# Mutating a nanobody against a SnoaL-like domain-containing protein

The target is a bacterial SnoaL-like domain-containing protein: MTTAIEEKNTAFVLDALDTLFNKKDYEKAAQFWSDAYVQHSRHVPAGRDGLFGLVRSLSDIRFEYDMVIAKDDFVWVHSRYTSSATPAAMIALDILRIEDGKLVEHWDVLQDEPTRSESAGGYPMFGNTFPDEQ

The starting nanobody, numbered sequentially rather than by an antibody scheme: QVQLQESGGGLVQAGGSLRLSCTYSGQTSLLGRMGWFRQAPGKERETVATIFLNVDITQYADAVKGRFTISRDNAKDTVYLEMNSLKPEDTAVYYCASERFWSGSTGWDNWGQGTQVTVSS

Folding the sequences together gives this model.
């Protein structure tokens, strides 16, 4: 059962990610991320500045999501990121912690989005179709 | 694939300076992070410095902070390691390595052949 705060946290996280990655509205995005933001990802430089700097360097980066699960202060997002800087989209599980109305902490697990021939099981990692079948 | 070629190693007196170069080629649009590593005889390879190629964010091992500087010249597809105030304990084979941008694989994907740095007392 999802609580009202968990529904609010879900909407907050999705709005934050869209604002940063898709809209690239860095002034508005700064309202979502804490200035004490902690980054655990191997792939994202430390802090809010590291995250925003990475996104600035990738002007064509796009974010989309499939499944979202919220529990207590955490939101888990099944994400897909695209950029011309990578030949395959990146499938992510993004884990974000919210405290006092701000994003304060992030982890991720990543894999390259497989084509049908790369998939051992024959089912896509994101959505209902493989990227090479669109 | 990405290919890496180190150069600039050699013999230098303690207190001296040396600049290592690492040129990269191949599928370079996929590069996210590069780094310098070193391995002394009988020791495990250790990280010296890393740089995210799309942003000016660097990291350094404690032992080299303030003495070494990693930098890049994307026009020349080259990453440098400026080593100042060299000490005998900096003696090692230095390796350049690269990591794919947003990789699902674990760790550094490509390695150079290494270049010897010897610091005499």

Every structure and binding outcome here comes from prediction, and none has been measured.

## Round 1: p.Thr28Lys/p.Leu30Asn

The CDR1 pair p.Thr28Lys/p.Leu30Asn is predicted to be damaging. It adds a positive charge and makes a hydrophobic position polar, but neither nanobody is placed reliably on the target, so contacts cannot explain the result. The starting sequence remains the working design.

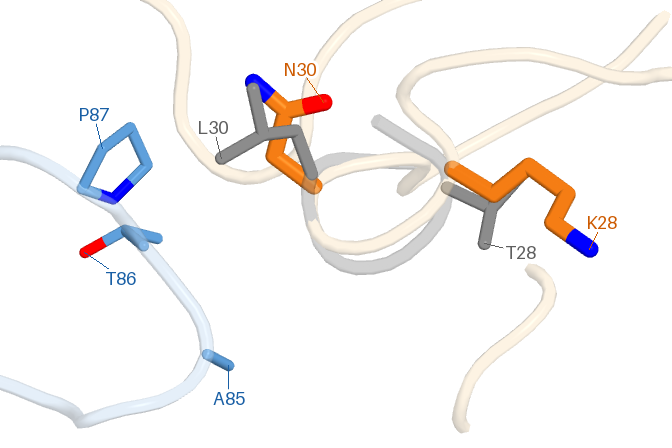
Binder mutations p.Thr28Lys/p.Leu30Asn, with old side chains in gray, new ones in orange, and target Ala85, Thr86 and Pro87 in blue. Each close-up shows one of several predicted models, with close polar atoms joined by dashes; the description keeps to bonds found in a majority of the models.

## Round 2: p.Ser103Gln/p.Gly107Pro

With p.Ser103Gln/p.Gly107Pro in CDR3, predicted affinity decreases. Proline restricts a backbone that glycine leaves flexible, but with no trustworthy complex to inspect, the cause stays open. The pair is dropped.

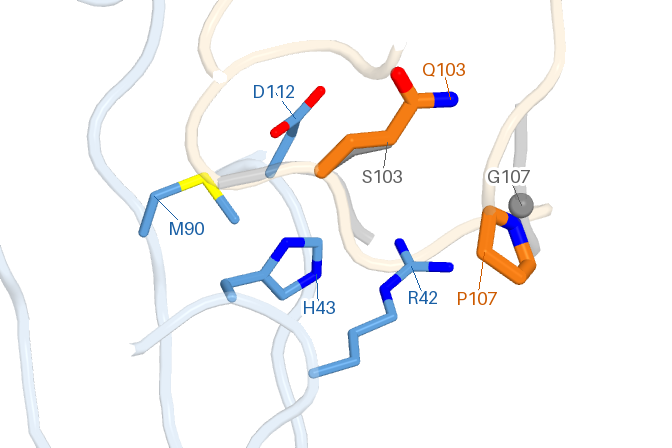
p.Ser103Gln/p.Gly107Pro with target Arg42, His43, Met90 and Asp112.

## Round 3: p.Asn54Leu/p.Val55His

In CDR2, p.Asn54Leu/p.Val55His also lowers predicted affinity and is discarded. Reversing the polar and hydrophobic character of these neighbors leaves the binding mode unresolved.

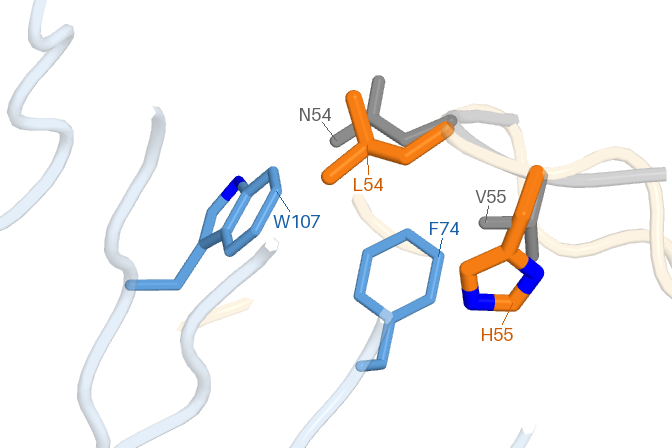
p.Asn54Leu/p.Val55His with target Phe74 and Trp107, the old binder superimposed on the new pose.

## Round 4: p.Glu99Asp/p.Thr106Ser

The conservative pair p.Glu99Asp/p.Thr106Ser is predicted to be damaging. Each CDR3 side chain keeps its functional group and loses a carbon. Placement is still too uncertain to suggest a reason, and the working design stands.

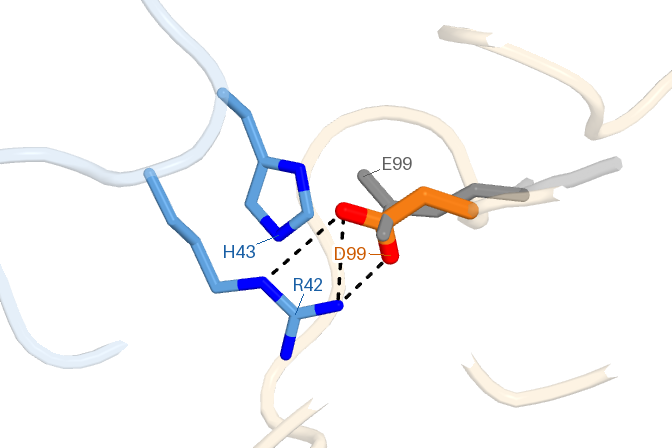
p.Glu99Asp with target Arg42 and His43.

## Round 5: p.Trp102Tyr/p.Gly107Asn

Predicted affinity decreases with p.Trp102Tyr/p.Gly107Asn. A smaller, more polar aromatic and an added amide do not settle CDR3 on any site, so there are no dependable contacts to interpret. Neither is kept.

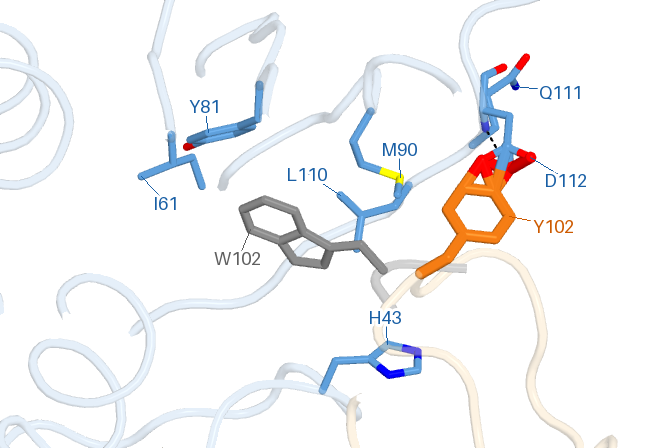
p.Trp102Tyr with target residues including His43, Ile61, Tyr81 and Met90.

## Round 6: p.Ile57Tyr/p.Gly104Leu

The combination p.Ile57Tyr/p.Gly104Leu is predicted to be advantageous and becomes the working design. The nanobody now has a credible position on the target. In CDR2, Tyr57 rests against target Pro45 and Ala46, while in CDR3, Leu104 lies along target strand residues Leu110, Gln111 and Asp112.

Aromatic rings pair well with proline, and leucine offers a hydrophobic surface that glycine lacks. The two may anchor separate loops, though their contributions cannot be told apart.

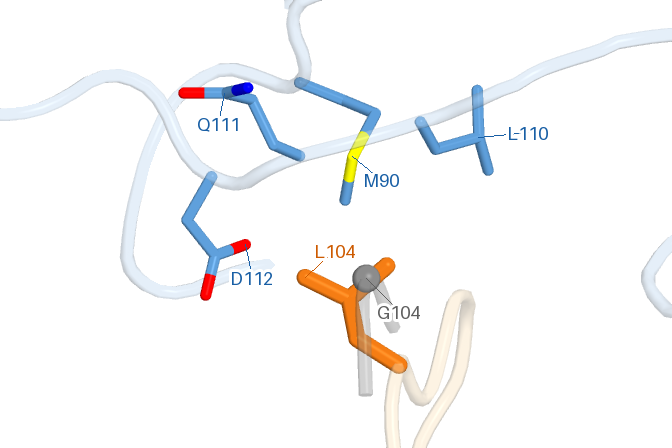
p.Gly104Leu with target Met90, Leu110, Gln111 and Asp112.

## Round 7: p.Leu30Tyr/p.Trp102Phe

With p.Leu30Tyr/p.Trp102Phe, predicted affinity increases sharply, and both mutations are carried forward. In CDR1, Tyr30 keeps leucine's contacts with target Ala85 and Pro87 and adds Thr86. Binder Arg100 also gains contact with target Pro87.

In CDR3, Phe102 retains target His43, Thr86, Met90 and Leu110, but exchanges Ile61 and Tyr81 for Leu54 and Leu58. The smaller, wholly nonpolar ring may fit this largely hydrophobic patch better, although the gain belongs to the pair.

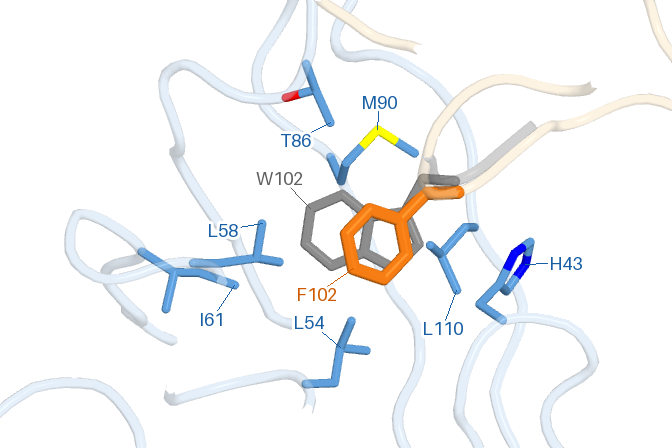
p.Trp102Phe with target residues including His43, Leu54, Leu58, Met90 and Leu110.

## Round 8: p.Tyr30Gln/p.Phe102Ser

At the same positions, p.Tyr30Gln/p.Phe102Ser is predicted to be severely damaging. The nanobody loses its well-defined placement. Polar glutamine and small serine probably cannot replace the rings that cover the target's Ala85 to Pro87 loop and the hydrophobic patch beside it. The working design keeps both aromatics.

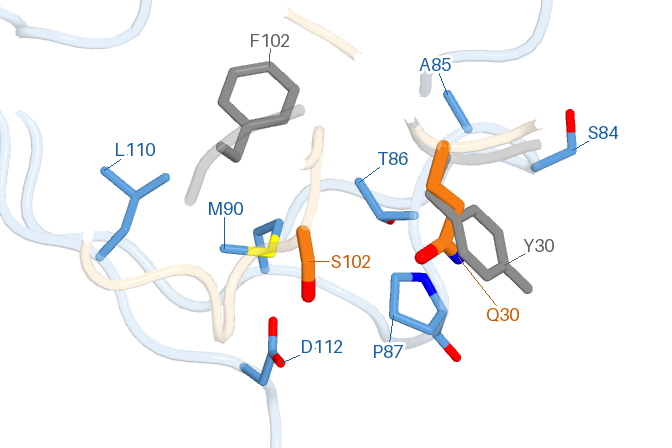
p.Tyr30Gln/p.Phe102Ser overlaid on the earlier design's pose, with target Ser84 to Pro87, Met90, Leu110 and Asp112.

## Round 9: p.Arg33Phe/p.Tyr57Phe

Predicted affinity decreases steeply with p.Arg33Phe/p.Tyr57Phe, which is rejected. In the working design, CDR1's Arg33 sits near target Arg42, a potentially repulsive pairing, and binder Tyr57 hydrogen bonds to the backbone of target Ala46.

The variant removes both the like charge and the tyrosine hydroxyl, and its binding mode becomes uncertain. Losing the hydrogen bond may matter, but either mutation could be responsible.

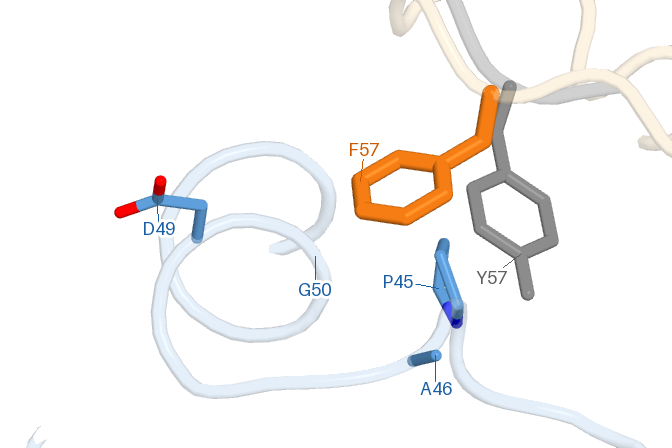
p.Tyr57Phe with target Pro45, Ala46, Asp49 and Gly50.

## Round 10: p.Tyr57Thr/p.Arg100Ile

The pair p.Tyr57Thr/p.Arg100Ile is predicted to be highly damaging and is set aside. Short Thr57 still meets target Pro45 but no longer reaches Ala46. Ile100 has no stable partner, whereas arginine touches target Pro87 and forms a salt bridge with Asp112. Binder Val55 also loses target Leu54, so the cost may be spread across CDR2 and CDR3.

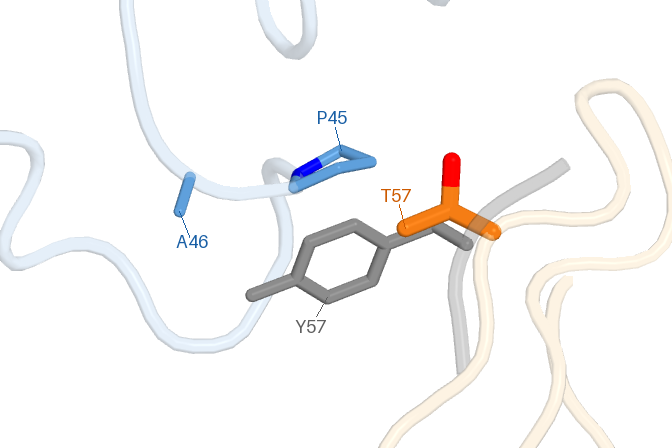
p.Tyr57Thr with target Pro45 and Ala46.

## Round 11: p.Asn54Tyr/p.Tyr57Arg

Introducing p.Asn54Tyr/p.Tyr57Arg greatly decreases predicted affinity, so the working design is unchanged. Binder Tyr54 lies against target Leu54 and Ser57 but gives up asparagine's hydrogen bond to that serine.

Binder Arg57 preserves the bond to the target's Ala46 backbone without the ring's close fit against Pro45 and Ala46, and binder Val55 loses target Leu54. The hydrogen bond alone appears insufficient in this variant.

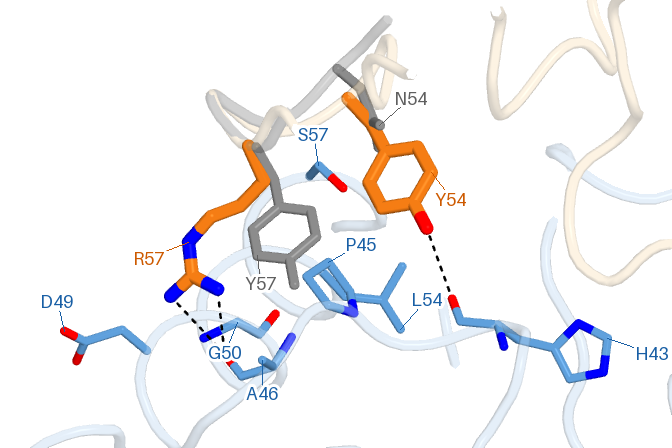
p.Asn54Tyr/p.Tyr57Arg with target residues including Pro45, Ala46, Leu54 and Ser57.

## Round 12: p.Tyr57Lys/p.Ser103Gly

The mutations p.Tyr57Lys/p.Ser103Gly are predicted to be strongly damaging and are not retained. Lys57 keeps target Pro45 but loses Ala46. Where Ser103 only grazes target Arg42 and His43, Gly103 bonds to His43 through its backbone.

That gain apparently falls short of the losses, which include binder Val55's contact with target Leu54 and binder Ser105's backbone bond to target Arg42.

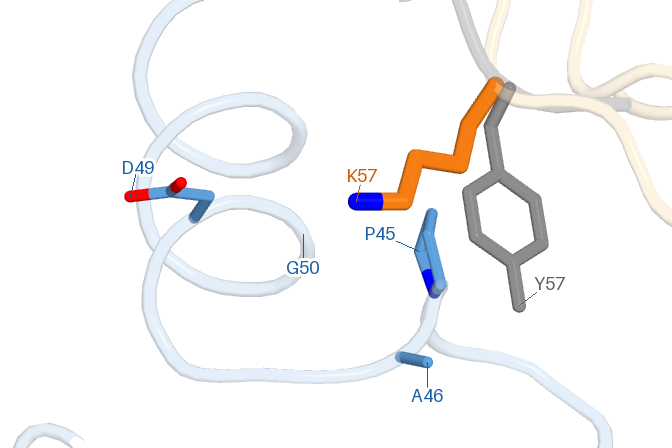
p.Tyr57Lys with target Pro45, Ala46, Asp49 and Gly50.

## Round 13: p.Glu99Ile/p.Ser103Tyr

With p.Glu99Ile/p.Ser103Tyr, predicted affinity decreases sharply, and the pair is dropped. The complex is no longer modelled with confidence. Isoleucine cannot reproduce Glu99's salt bridge to target Arg42, and tyrosine may be too bulky for serine's place beside target Arg42 and His43. Either could unsettle CDR3.

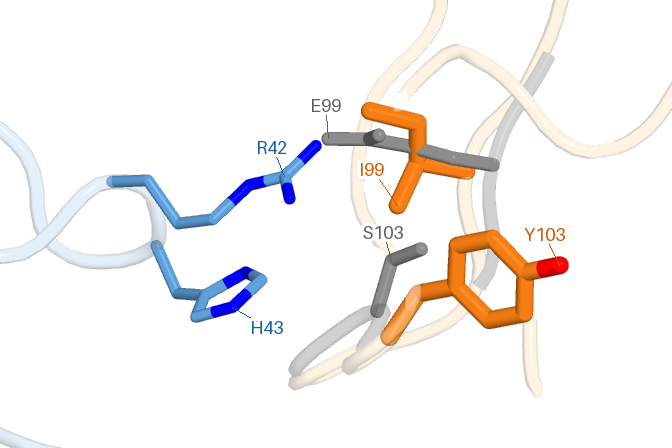
p.Glu99Ile/p.Ser103Tyr with target Arg42 and His43.

## Round 14: p.Phe101Leu/p.Thr106Asp

The CDR3 pair p.Phe101Leu/p.Thr106Asp is predicted to be advantageous and joins the working design. Leu101 contacts only target Leu58, where phenylalanine also reaches Leu54 and Ala85. Thr106 merely brushes target Arg42, but Asp106 hydrogen bonds to it through the binder backbone, while binder Ser105 loses its equivalent bond.

An extra negative charge may suit the neighborhood of target Arg42, even without a new salt bridge. Whether the smaller leucine helps or is simply tolerated is unresolved.

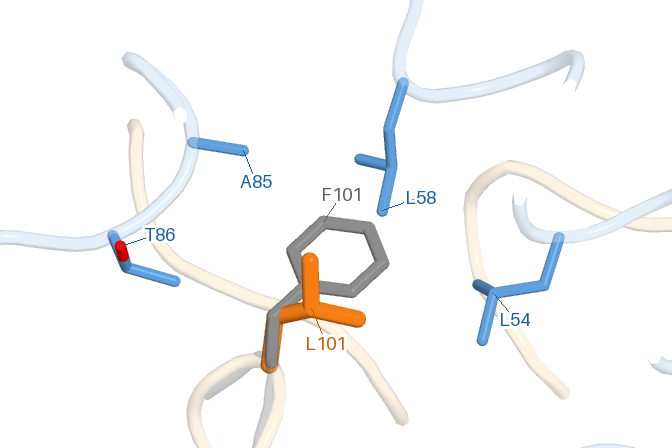
p.Phe101Leu with target Leu54, Leu58, Ala85 and Thr86.

## Round 15: p.Val55Thr/p.Tyr57Phe

For p.Val55Thr/p.Tyr57Phe, predicted affinity decreases, and neither mutation is kept. Polar Thr55 only skims target helix residues Gly53, Leu54 and Ser57, where valine sits against Leu54. Phe57 holds target Pro45 but loses both the packing and the hydrogen bond at Ala46, which suggests a role for tyrosine's hydroxyl. A backbone bond from binder Ser103 to target His43 also disappears.

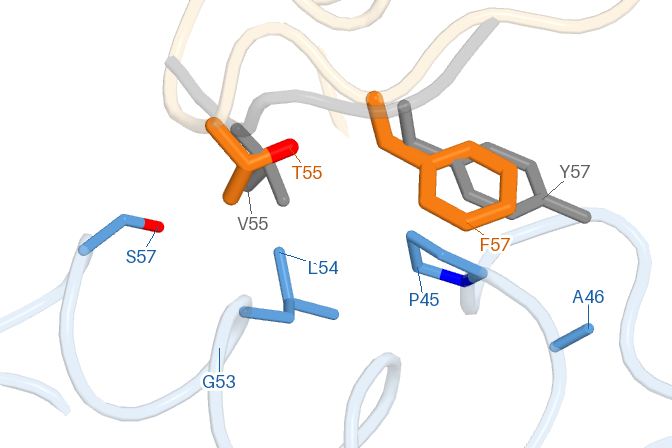
p.Val55Thr/p.Tyr57Phe with target Pro45, Ala46, Gly53, Leu54 and Ser57.

## Round 16: p.Tyr30Arg/p.Glu99Leu

The combination p.Tyr30Arg/p.Glu99Leu is predicted to be damaging and is discarded. Arg30 bonds to the target backbone at Ser84 and Ala85 and still touches Ala85, but leaves Thr86 and Pro87. Leu99 forfeits the salt bridge to target Arg42.

Binder Ser105 regains its bond to that arginine, and binder Arg33 is no longer close to it. These changes seem not to compensate, particularly as binder Tyr57 loses its bond to target Ala46 and binder Arg100 leaves target Pro87.

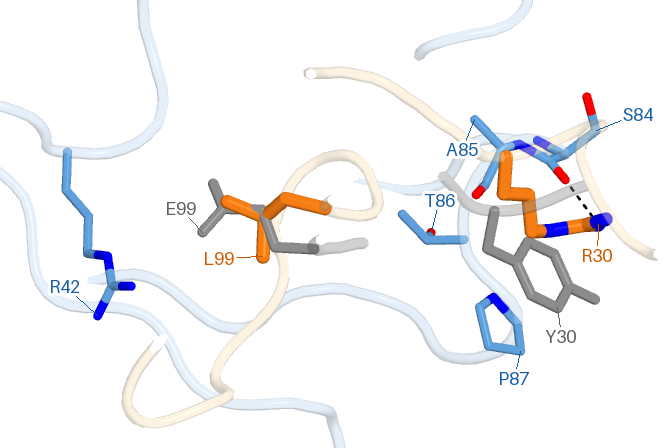
p.Tyr30Arg/p.Glu99Leu with target Arg42 and Ser84 to Pro87.

## Round 17: p.Arg100Tyr/p.Leu101Phe

Making p.Arg100Tyr/p.Leu101Phe decreases predicted affinity, leaving the working design as it is. Phe101 recovers target Leu54 and Ala85, but Tyr100 replaces neither arginine's contact with target Pro87 nor its salt bridge to Asp112, a plausible source of the cost.

Elsewhere, binder Leu104 loses target Asp112, and binder Tyr57 loses its bond to target Ala46. Backbone bonding to target Arg42 shifts from binder Asp106 to Ser105 and Gly107.

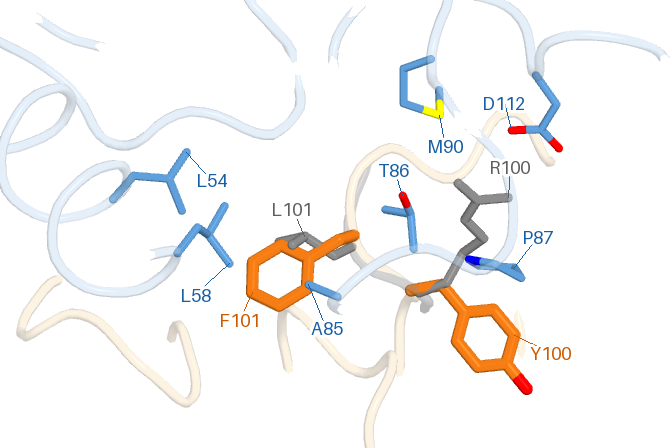
p.Arg100Tyr/p.Leu101Phe with target residues including Leu54, Leu58, Ala85, Pro87 and Asp112.

## Round 18: p.Arg33Glu/p.Tyr57Met

The pair p.Arg33Glu/p.Tyr57Met is predicted to be severely damaging and is rejected. Glu33 removes the like charge near target Arg42 but finds no lasting partner, although binder Ser105 regains its backbone bond there. Met57 touches target Pro45 and Gly50 and loses Ala46. A flexible chain with no hydroxyl is probably a poor substitute for tyrosine, though the charge reversal may also contribute.

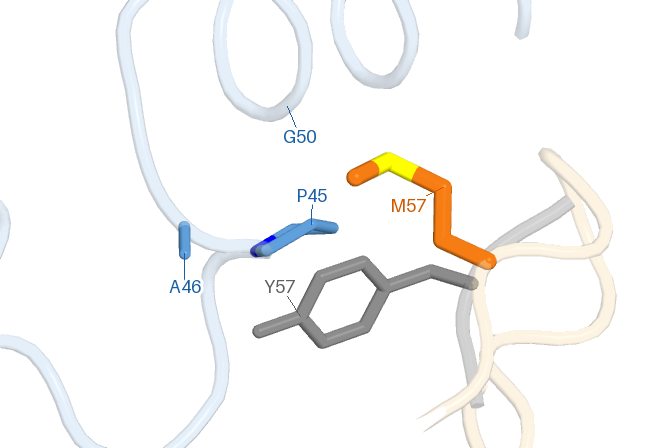
p.Tyr57Met with target Pro45, Ala46 and Gly50.

## The resulting design

The best design overall comes from round 14: QVQLQESGGGLVQAGGSLRLSCTYSGQTSYLGRMGWFRQAPGKERETVATIFLNVDYTQYADAVKGRFTISRDNAKDTVYLEMNSLKPEDTAVYYCASERLFSLSDGWDNWGQGTQVTVSS

It carries p.Leu30Tyr/p.Ile57Tyr/p.Phe101Leu/p.Trp102Phe/p.Gly104Leu/p.Thr106Asp. Its predicted binding is far better than that of the starting nanobody, and its interface is modelled with moderate confidence.

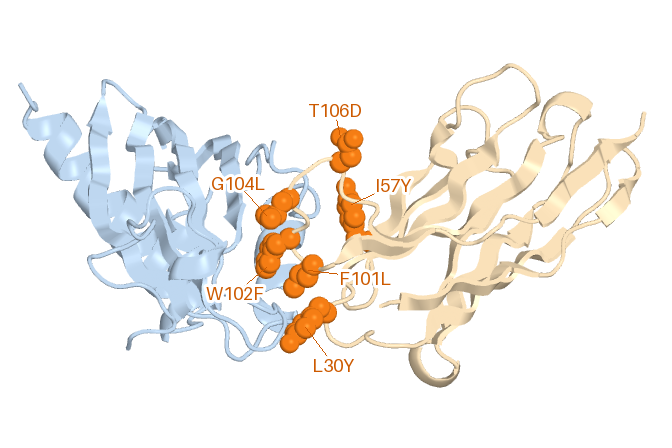
The final complex, with the target in pale blue, the binder in pale orange and side chains that differ from the start as orange spheres.

## What this target wants from a binder

Because the mutations all come in pairs, preferences at single positions are inferences.

The predictions favor a hydrophobic center in CDR3: Phe102 among target His43, Leu54, Leu58, Thr86, Met90 and Leu110, flanked by binder Leu101 against target Leu58 and binder Leu104 along the target's Leu110 to Asp112 strand. They also favor two binder tyrosines. Tyr30 covers the target's Ala85 to Pro87 loop, and Tyr57 supplies both a ring for target Pro45 and a hydrogen bond for the Ala46 backbone. Nonpolar binder residues Phe52 and Val55 add support at target Pro45 and Leu54, respectively.

Around this center, the favored charges are complementary, with binder Glu99 facing target Arg42 and binder Arg100 facing target Asp112. The binder backbone at Ser103 and Asp106 bonds to target His43 and Arg42.

The predictions argue against replacing Tyr57, exchanging the rings at binder positions 30 and 102 for nonaromatic polar side chains, or removing either salt bridge. Even binder Arg33, despite its like-charged neighbor, is not replaced in any variant with improved predicted affinity.